# A nanobody against an Amphi-Trp domain-containing protein

## How the starting design sits

The starting design is a nanobody that meets helical and strand segments of an Amphi-Trp domain-containing protein from Chloroflexota. No experiments were used; all structures and binding effects are computed.

Target: MSTKSELNLKGKSVKDQLLAVEEILKSITKTNSVEILTNEELLVKYIPPKAIEMKIKIKFKYKDDVWRITLERE

Starting nanobody: QVQLQESGGGLVQPGGSLRLSCAASGFTSSDYWVGWFRQAPGKEREFVAASSTYLGITNYADSVKGRFTISTDNAKNTVYLQMNSLNSGDTAVYYCAAYERVPIEEGEFTLKPYWGQGTQVTVSS

Computed backbone of the complex, before any changes:
Amino acid sequence: MSTKSELNLKGKSVKDQLLAVEEILKSITKTNSVEILTNEELLVKYIPPKAIEMKIKIKFKYKDDVWRITLERE
Amino acid sequence: QVQLQESGGGLVQPGGSLRLSCAASGFTSSDYWVGWFRQAPGKEREFVAASSTYLGITNYADSVKGRFTISTDNAKNTVYLQMNSLNSGDTAVYYCAAYERVPIEEGEFTLKPYWGQGTQVTVSS
């Protein structure tokens, strides 16, 4: 059974958003996915190399100055 | 199509230094990241360092922090990895990687990685 969760990081400091992303990347299993909402383009640049190393698929959607980043294991 | 070519590898003694280069071509956008990965014999490919060409942000694997420095020359479309204080654990084939945007739906995309062919770094006494 797959689960999907959403984590809204908008309004948090850049440092706190990066820490949250590190925890999220470690928590992803074959049975869950996470959507991240952020106003920080930094996360868009930070996540891909780590996700590729961890075999995590990424989707991006950008609308109204908000990034939605979907992470799920391949 | 994106093409990446690594250079600068070689044989070096422990404690020595090397500078790797990654020449990139075929990008249709200035908005990309470039990273370095490495693969030692019998091991899985592992992350080493990455830089965002847009934001100038870097991150490093814990095993190389303080010893390796990633930098870019946007005029030459080249990314560098300065490797100092090398030890035998750094012996590997080093790969440059970048990503290409692949549209899925309107306003939605994923990233497809591209890899260079690799350059060998060997640290031995």

Numbering is sequential along each chain, not by antibody convention. The binder's Trp33 (CDR1), Phe47 (framework) and CDR2 cover the target's helical region around Leu42 to Glu53. CDR3 follows the target strand, where binder Gly107, Phe109 and Thr110 hydrogen-bond to the backbone of target Tyr62, Phe60 and Ile58, respectively. Every substitution is in the binder, and each variant is built on and compared with the best design so far.

## The flanks of the interface

Ile57→Tyr in CDR2 and Ile104→Asp in CDR3 replace residues resting on target Leu42 and Lys59, respectively. The pair is predicted to compromise affinity. No reliable pose emerges, so we cannot tell whether added bulk or added charge is responsible.

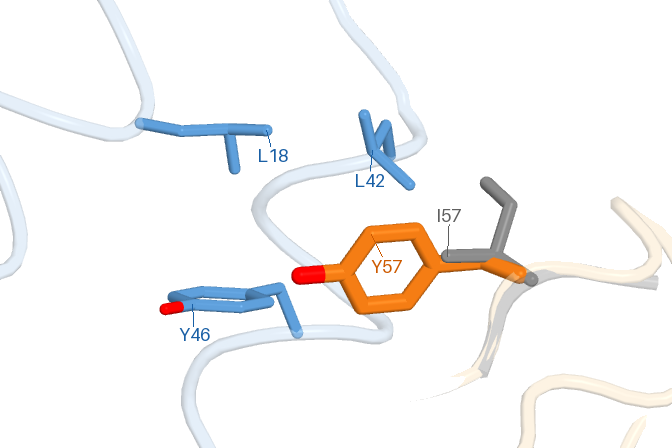
Ile57→Tyr overlaid on the earlier pose near target Leu18, Leu42 and Tyr46, with the old side chain gray, the new one orange and target residues blue. In every panel, a dashed line is a polar contact in that particular model; the text counts only contacts that most of the models share.

Asp31→Ser changes a CDR1 residue that grazes target Lys45. It comes with Glu108→Asp in CDR3, where the glutamate forms a salt bridge with target Lys59 and leans on Lys61. Together they seem to diminish predicted affinity, and the placement is uncertain. Losing one carboxylate and shortening another may suit these lysines poorly.

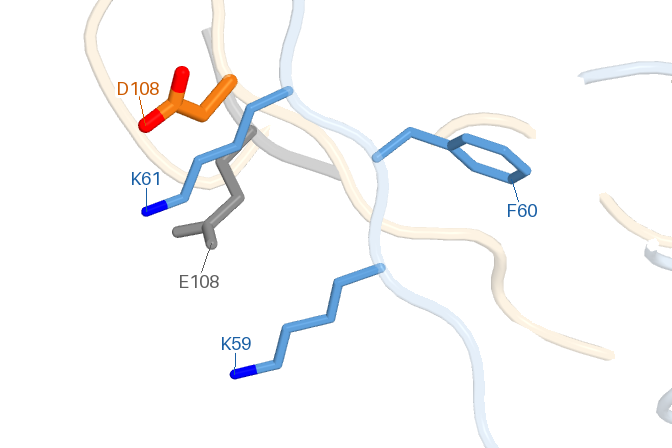
Glu108→Asp beside target Lys59, Phe60 and Lys61.

Asp31→Tyr, Ile57→Val and Ile104→Arg alter the residues beside target Lys45, Leu42 and Lys59, respectively. Once they are introduced, the nanobody is predicted to bind more weakly. It finds no dependable position. Arginine near a lysine could be repelled, but the other substitutions may also matter.

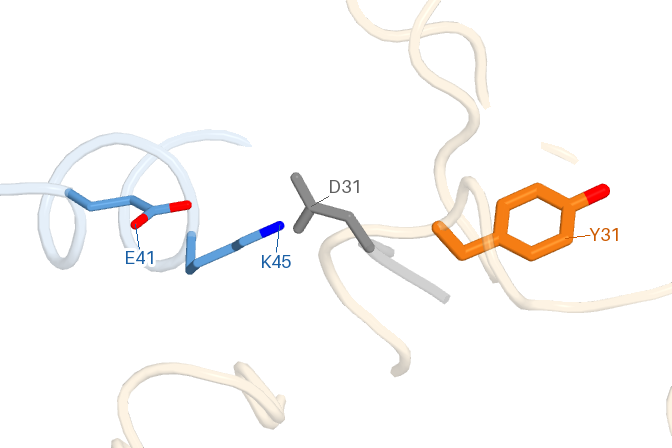
Asp31→Tyr overlaid on the earlier pose near target Glu41 and Lys45.

## Nonpolar and charged contacts across the loops

Tyr32→Phe changes a CDR1 residue without lasting target contact. Alongside it, Leu55→Tyr replaces a CDR2 side chain on target Leu42 and Lys45, and Phe109→Ile removes a ring lying against target Phe60 and Trp67. What follows for predicted binding is little net effect.

Binder Phe32 stays uninvolved, Tyr55 keeps only target Lys45, and Ile109 retains its packing and backbone bond with target Phe60 but loses Trp67. Binder Tyr54 also leaves target Lys45, and the Gly107 backbone bond disappears. These losses do not explain the similar result.

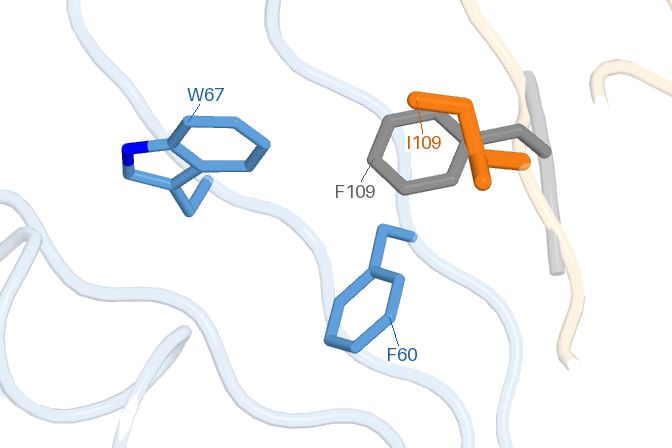
Phe109→Ile beside target Phe60 and Trp67.

Tyr54→Phe removes a hydroxyl from the CDR2 ring against target Glu41 and Lys45, while Glu108→Arg reverses the charge facing target Lys59 and Lys61. Predicted affinity is compromised. The binding geometry is unresolved, though repulsion between arginine and those lysines is plausible.

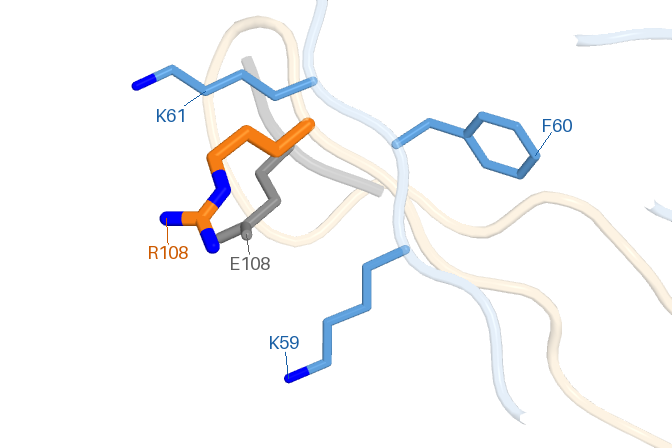
Glu108→Arg beside target Lys59, Phe60 and Lys61.

Ile104→Leu reshapes the side chain on target Lys59, and Leu111→Asn replaces a CDR3 residue nestled against target Pro48 and Phe60. The combination seems to reduce modelled affinity. Without a trustworthy pose we can only infer a cause: an amide is a poor partner for those nonpolar rings.

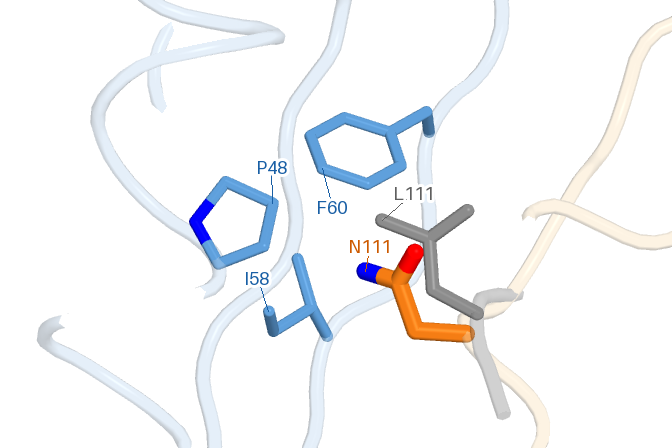
Leu111→Asn beside target Pro48, Ile58 and Phe60.

Ile57→Trp enlarges the residue on target Leu42, and Tyr99→Lys charges a CDR3 position with no persistent target contact. With both introduced, the nanobody becomes a far weaker predicted binder. Its placement is doubtful. Tryptophan might crowd the helix, or lysine might disturb the base of CDR3.

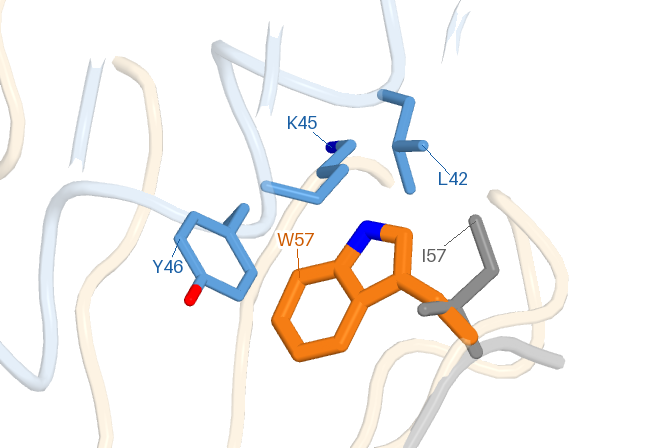
Ile57→Trp overlaid on the earlier pose near target Leu42, Lys45 and Tyr46.

Asp31→Glu lengthens the acid brushing target Lys45. Phe109→Pro replaces the residue that contacts target Phe60 and Trp67 and bonds to the Phe60 backbone. A large impairment of predicted binding follows, with no credible pose. Proline has no backbone NH and fits strand pairing badly, making it the likelier cause.

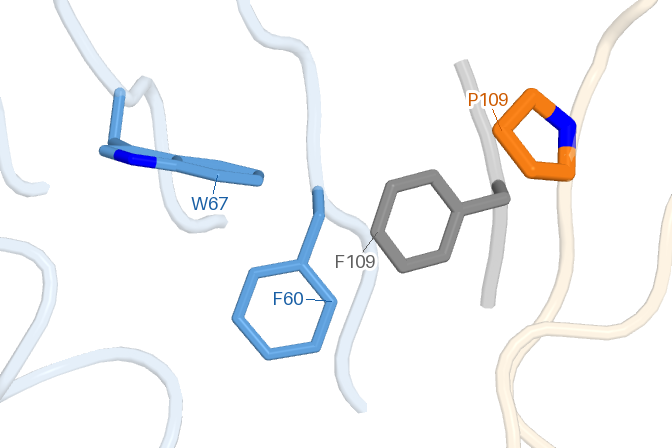
Phe109→Pro overlaid on the earlier pose near target Phe60 and Trp67.

Tyr32→Asp, at a position making no regular target contact, accompanies Glu108→Asp, which shortens the salt-bridge partner of target Lys59. Computed affinity is compromised, and the complex is poorly defined. Aspartate may lack the necessary reach, but it is never tested alone, and removing the binder's Tyr32 ring could unsettle CDR1.

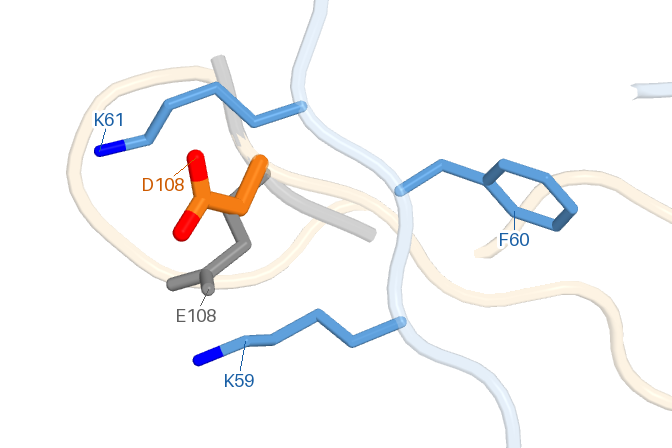
Glu108→Asp with target Lys59, Phe60 and Lys61.

## CDR3 along the target strand

Arg101→Leu and Pro103→Glu change CDR3 residues that do not consistently reach the target. Thr110→Val replaces a residue hydrogen-bonded to the backbone of target Ile58. The set seems to enhance predicted affinity and becomes the best design so far.

Binder Leu101 now packs against target Phe60, Glu103 remains uninvolved, and Val110 only skims target Ile58. Binder Ile57 gains target Tyr46, while Ile104 leaves target Lys59 and Leu111 leaves target Phe60. Exchanging a positive charge for a nonpolar contact beside this lysine-rich strand could explain the gain, though no substitution is isolated.

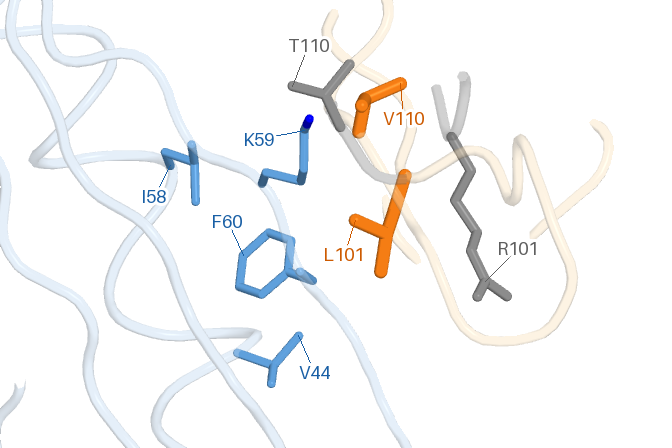
Arg101→Leu and Thr110→Val beside target Val44, Ile58, Lys59 and Phe60.

Ser52→Met enlarges a CDR2 residue just touching target Pro49. Tyr99→Leu replaces a ring that now rests on target Ile52, and Phe109→Met replaces the one on target Phe60 and Trp67. Once they are introduced, the nanobody is expected to bind less tightly.

Binder Met52 reaches target Lys45, Leu99 keeps target Ile52, and Met109 preserves the old contacts while adding target Tyr62. Binder Leu111 regains target Phe60, but Glu108 loses target Lys61. The contacts do not explain the decline: touching more residues need not mean fitting better.

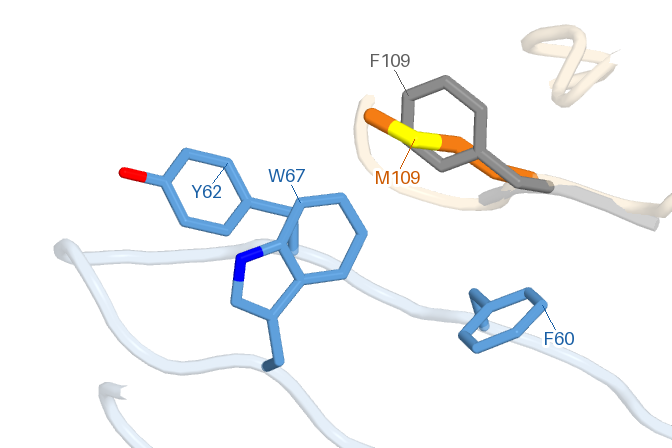
Phe109→Met beside target Phe60, Tyr62 and Trp67.

Tyr99→Asn changes the residue on target Ile52, Gly107→Asp the backbone partner of target Tyr62, and Phe109→Leu the ring against target Phe60 and Trp67. What follows is a severe loss of predicted binding, with no convincing pose. Asparagine offers little nonpolar surface, and the loop may need glycine's flexibility. Leucine is a less obvious suspect, since an earlier variant tolerated isoleucine there.

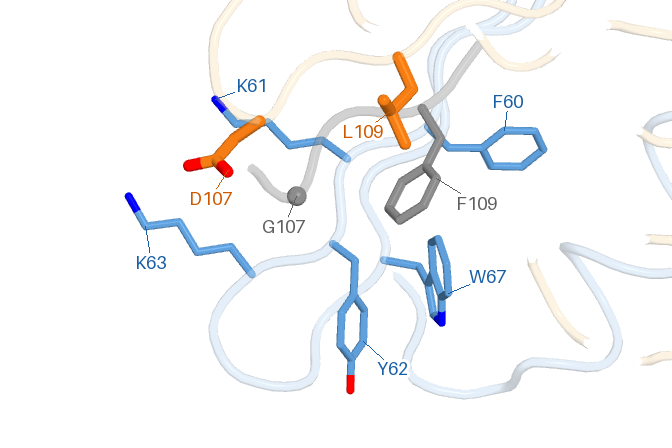
Phe109→Leu and Gly107→Asp beside target Phe60, Lys61, Tyr62, Lys63 and Trp67.

## Around CDR2 and the helical face

Leu55→Ser shrinks a side chain now spanning target Leu42, Lys45 and Tyr46. Asn59→Lys changes a CDR2 residue lightly touching target Pro49, Lys50 and Glu53, and Leu101→Phe enlarges the residue on target Phe60. Predicted affinity is compromised.

Binder Ser55 loses hold of the target, and Ile57 loses target Tyr46. The binder's new Lys59 meets target Pro49 but sits near the like-charged target Lys50. Binder Phe101 keeps target Phe60, and Glu108 regains its packing and salt bridge with target Lys59. Lost helix packing and charge repulsion probably outweigh that recovery.

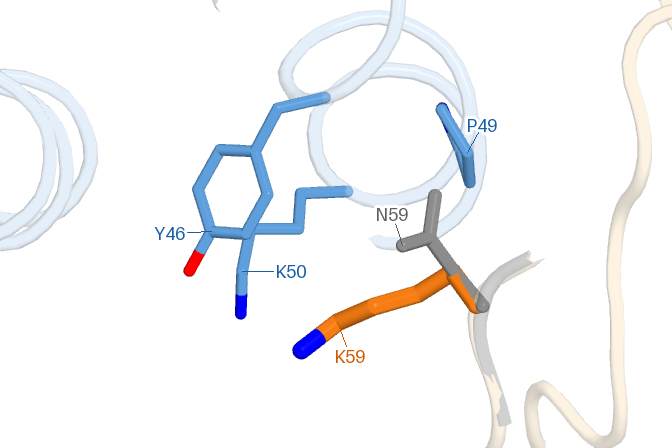
Asn59→Lys near target Tyr46, Pro49 and Lys50, with the old binder overlaid on the new pose.

Val34→Met changes a CDR1 residue with no sustained target contact, and Tyr54→Ser removes the ring on target Lys45. The pair seems to enhance computed affinity and is carried forward.

Binder Met34 still makes no steady contact, and Ser54 only brushes target Lys45. Elsewhere, binder Phe47 gains target Ile52 and Asn59 settles against target Pro49. The benefit may be indirect, with either substitution letting the nanobody sit differently on the helix.

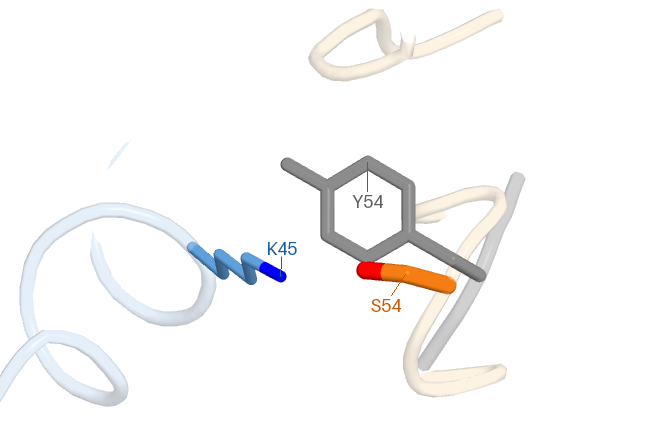
Tyr54→Ser beside target Lys45.

Ala50→Phe enlarges a CDR2 residue on target Pro49, while Ser54→Ala trims the one grazing target Lys45. With these introduced, the nanobody becomes a tighter predicted binder and the best design so far.

Binder Phe50 lies against target Ile52, and Ala54 has no lasting contact. Binder Leu55 packs against target Tyr46, while Asn59 stops packing on target Pro49. The new ring plausibly fills space around the nonpolar isoleucine, although the credit cannot be divided.

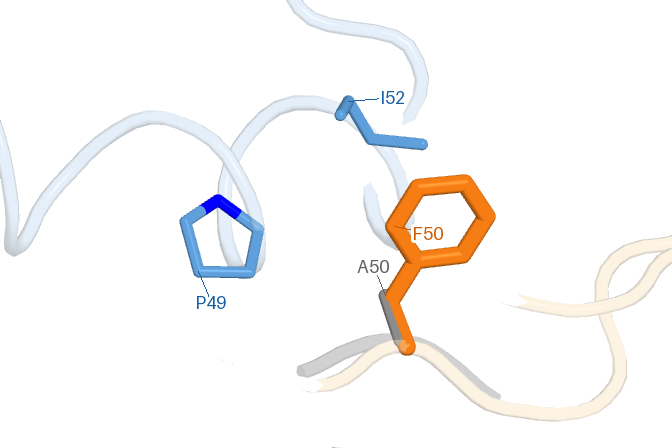
Ala50→Phe beside target Pro49 and Ile52.

Phe50→Met and Tyr99→Phe both alter residues on target Ile52. Asn59→Asp charges an amide that now hydrogen-bonds to target Glu53 and the Pro49 backbone. The net effect on predicted binding is negligible, and the variant is not kept.

Binder Met50 and Phe99 both retain target Ile52, with Met50 also reaching target Pro49, but binder Phe47 loses its Ile52 contact. Binder Asp59 forms a salt bridge with target Lys50 while approaching the negative Glu53, so attraction and repulsion may cancel.

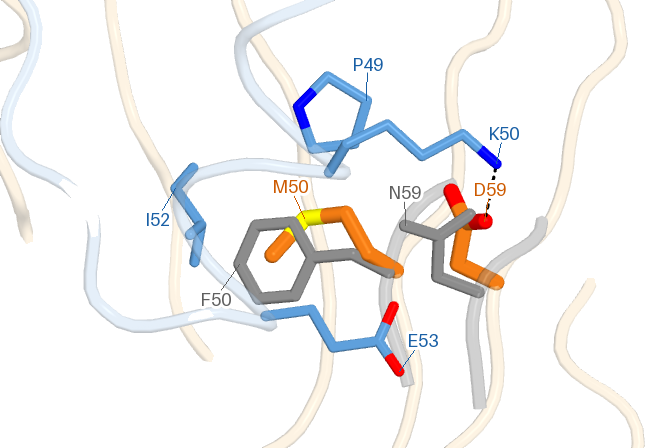
Asn59→Asp and Phe50→Met beside target Pro49, Lys50, Ile52 and Glu53.

## The whole interface

The best design overall carries Val34→Met, Ala50→Phe, Tyr54→Ala, Arg101→Leu, Pro103→Glu and Thr110→Val. It is predicted to bind far better than the start, with moderate confidence in its interface.

Best design: QVQLQESGGGLVQPGGSLRLSCAASGFTSSDYWMGWFRQAPGKEREFVAFSSTALGITNYADSVKGRFTISTDNAKNTVYLQMNSLNSGDTAVYYCAAYELVEIEEGEFVLKPYWGQGTQVTVSS

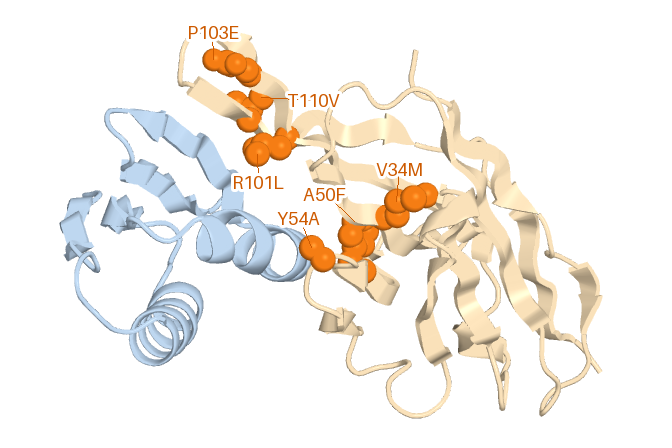
The final complex, with the target pale blue, the binder pale orange and side chains that differ from the start as orange spheres.

On the helical face, the predictions favor large nonpolar side chains around target Ile52, supplied by binder Phe37, Phe47, Phe50 and Tyr99. Binder Trp33 covers target Lys45, Pro48 and Pro49, Leu55 spans target Leu42, Lys45 and Tyr46, and Ile57 adds to the packing on target Tyr46. Binder position 54 can be small. Binder Asp31 pairs with target Lys45, and neutral Asn59 suits the mixed charges of target Lys50 and Glu53.

Along the strand, they favor backbone pairing from binder Gly107 and Phe109, with Glu108 against target Lys61. Nonpolar side chains at binder positions 101, 109 and 111 cover target Phe60, Trp67, Pro48 and Ile58.

Because substitutions always come in groups, the cautions are inferences. The predictions argue against positive charge near the target's lysines, proline in the paired strand, shortening binder Glu108, large rings at binder position 57, and polar replacements at binder positions 55, 99 and 111.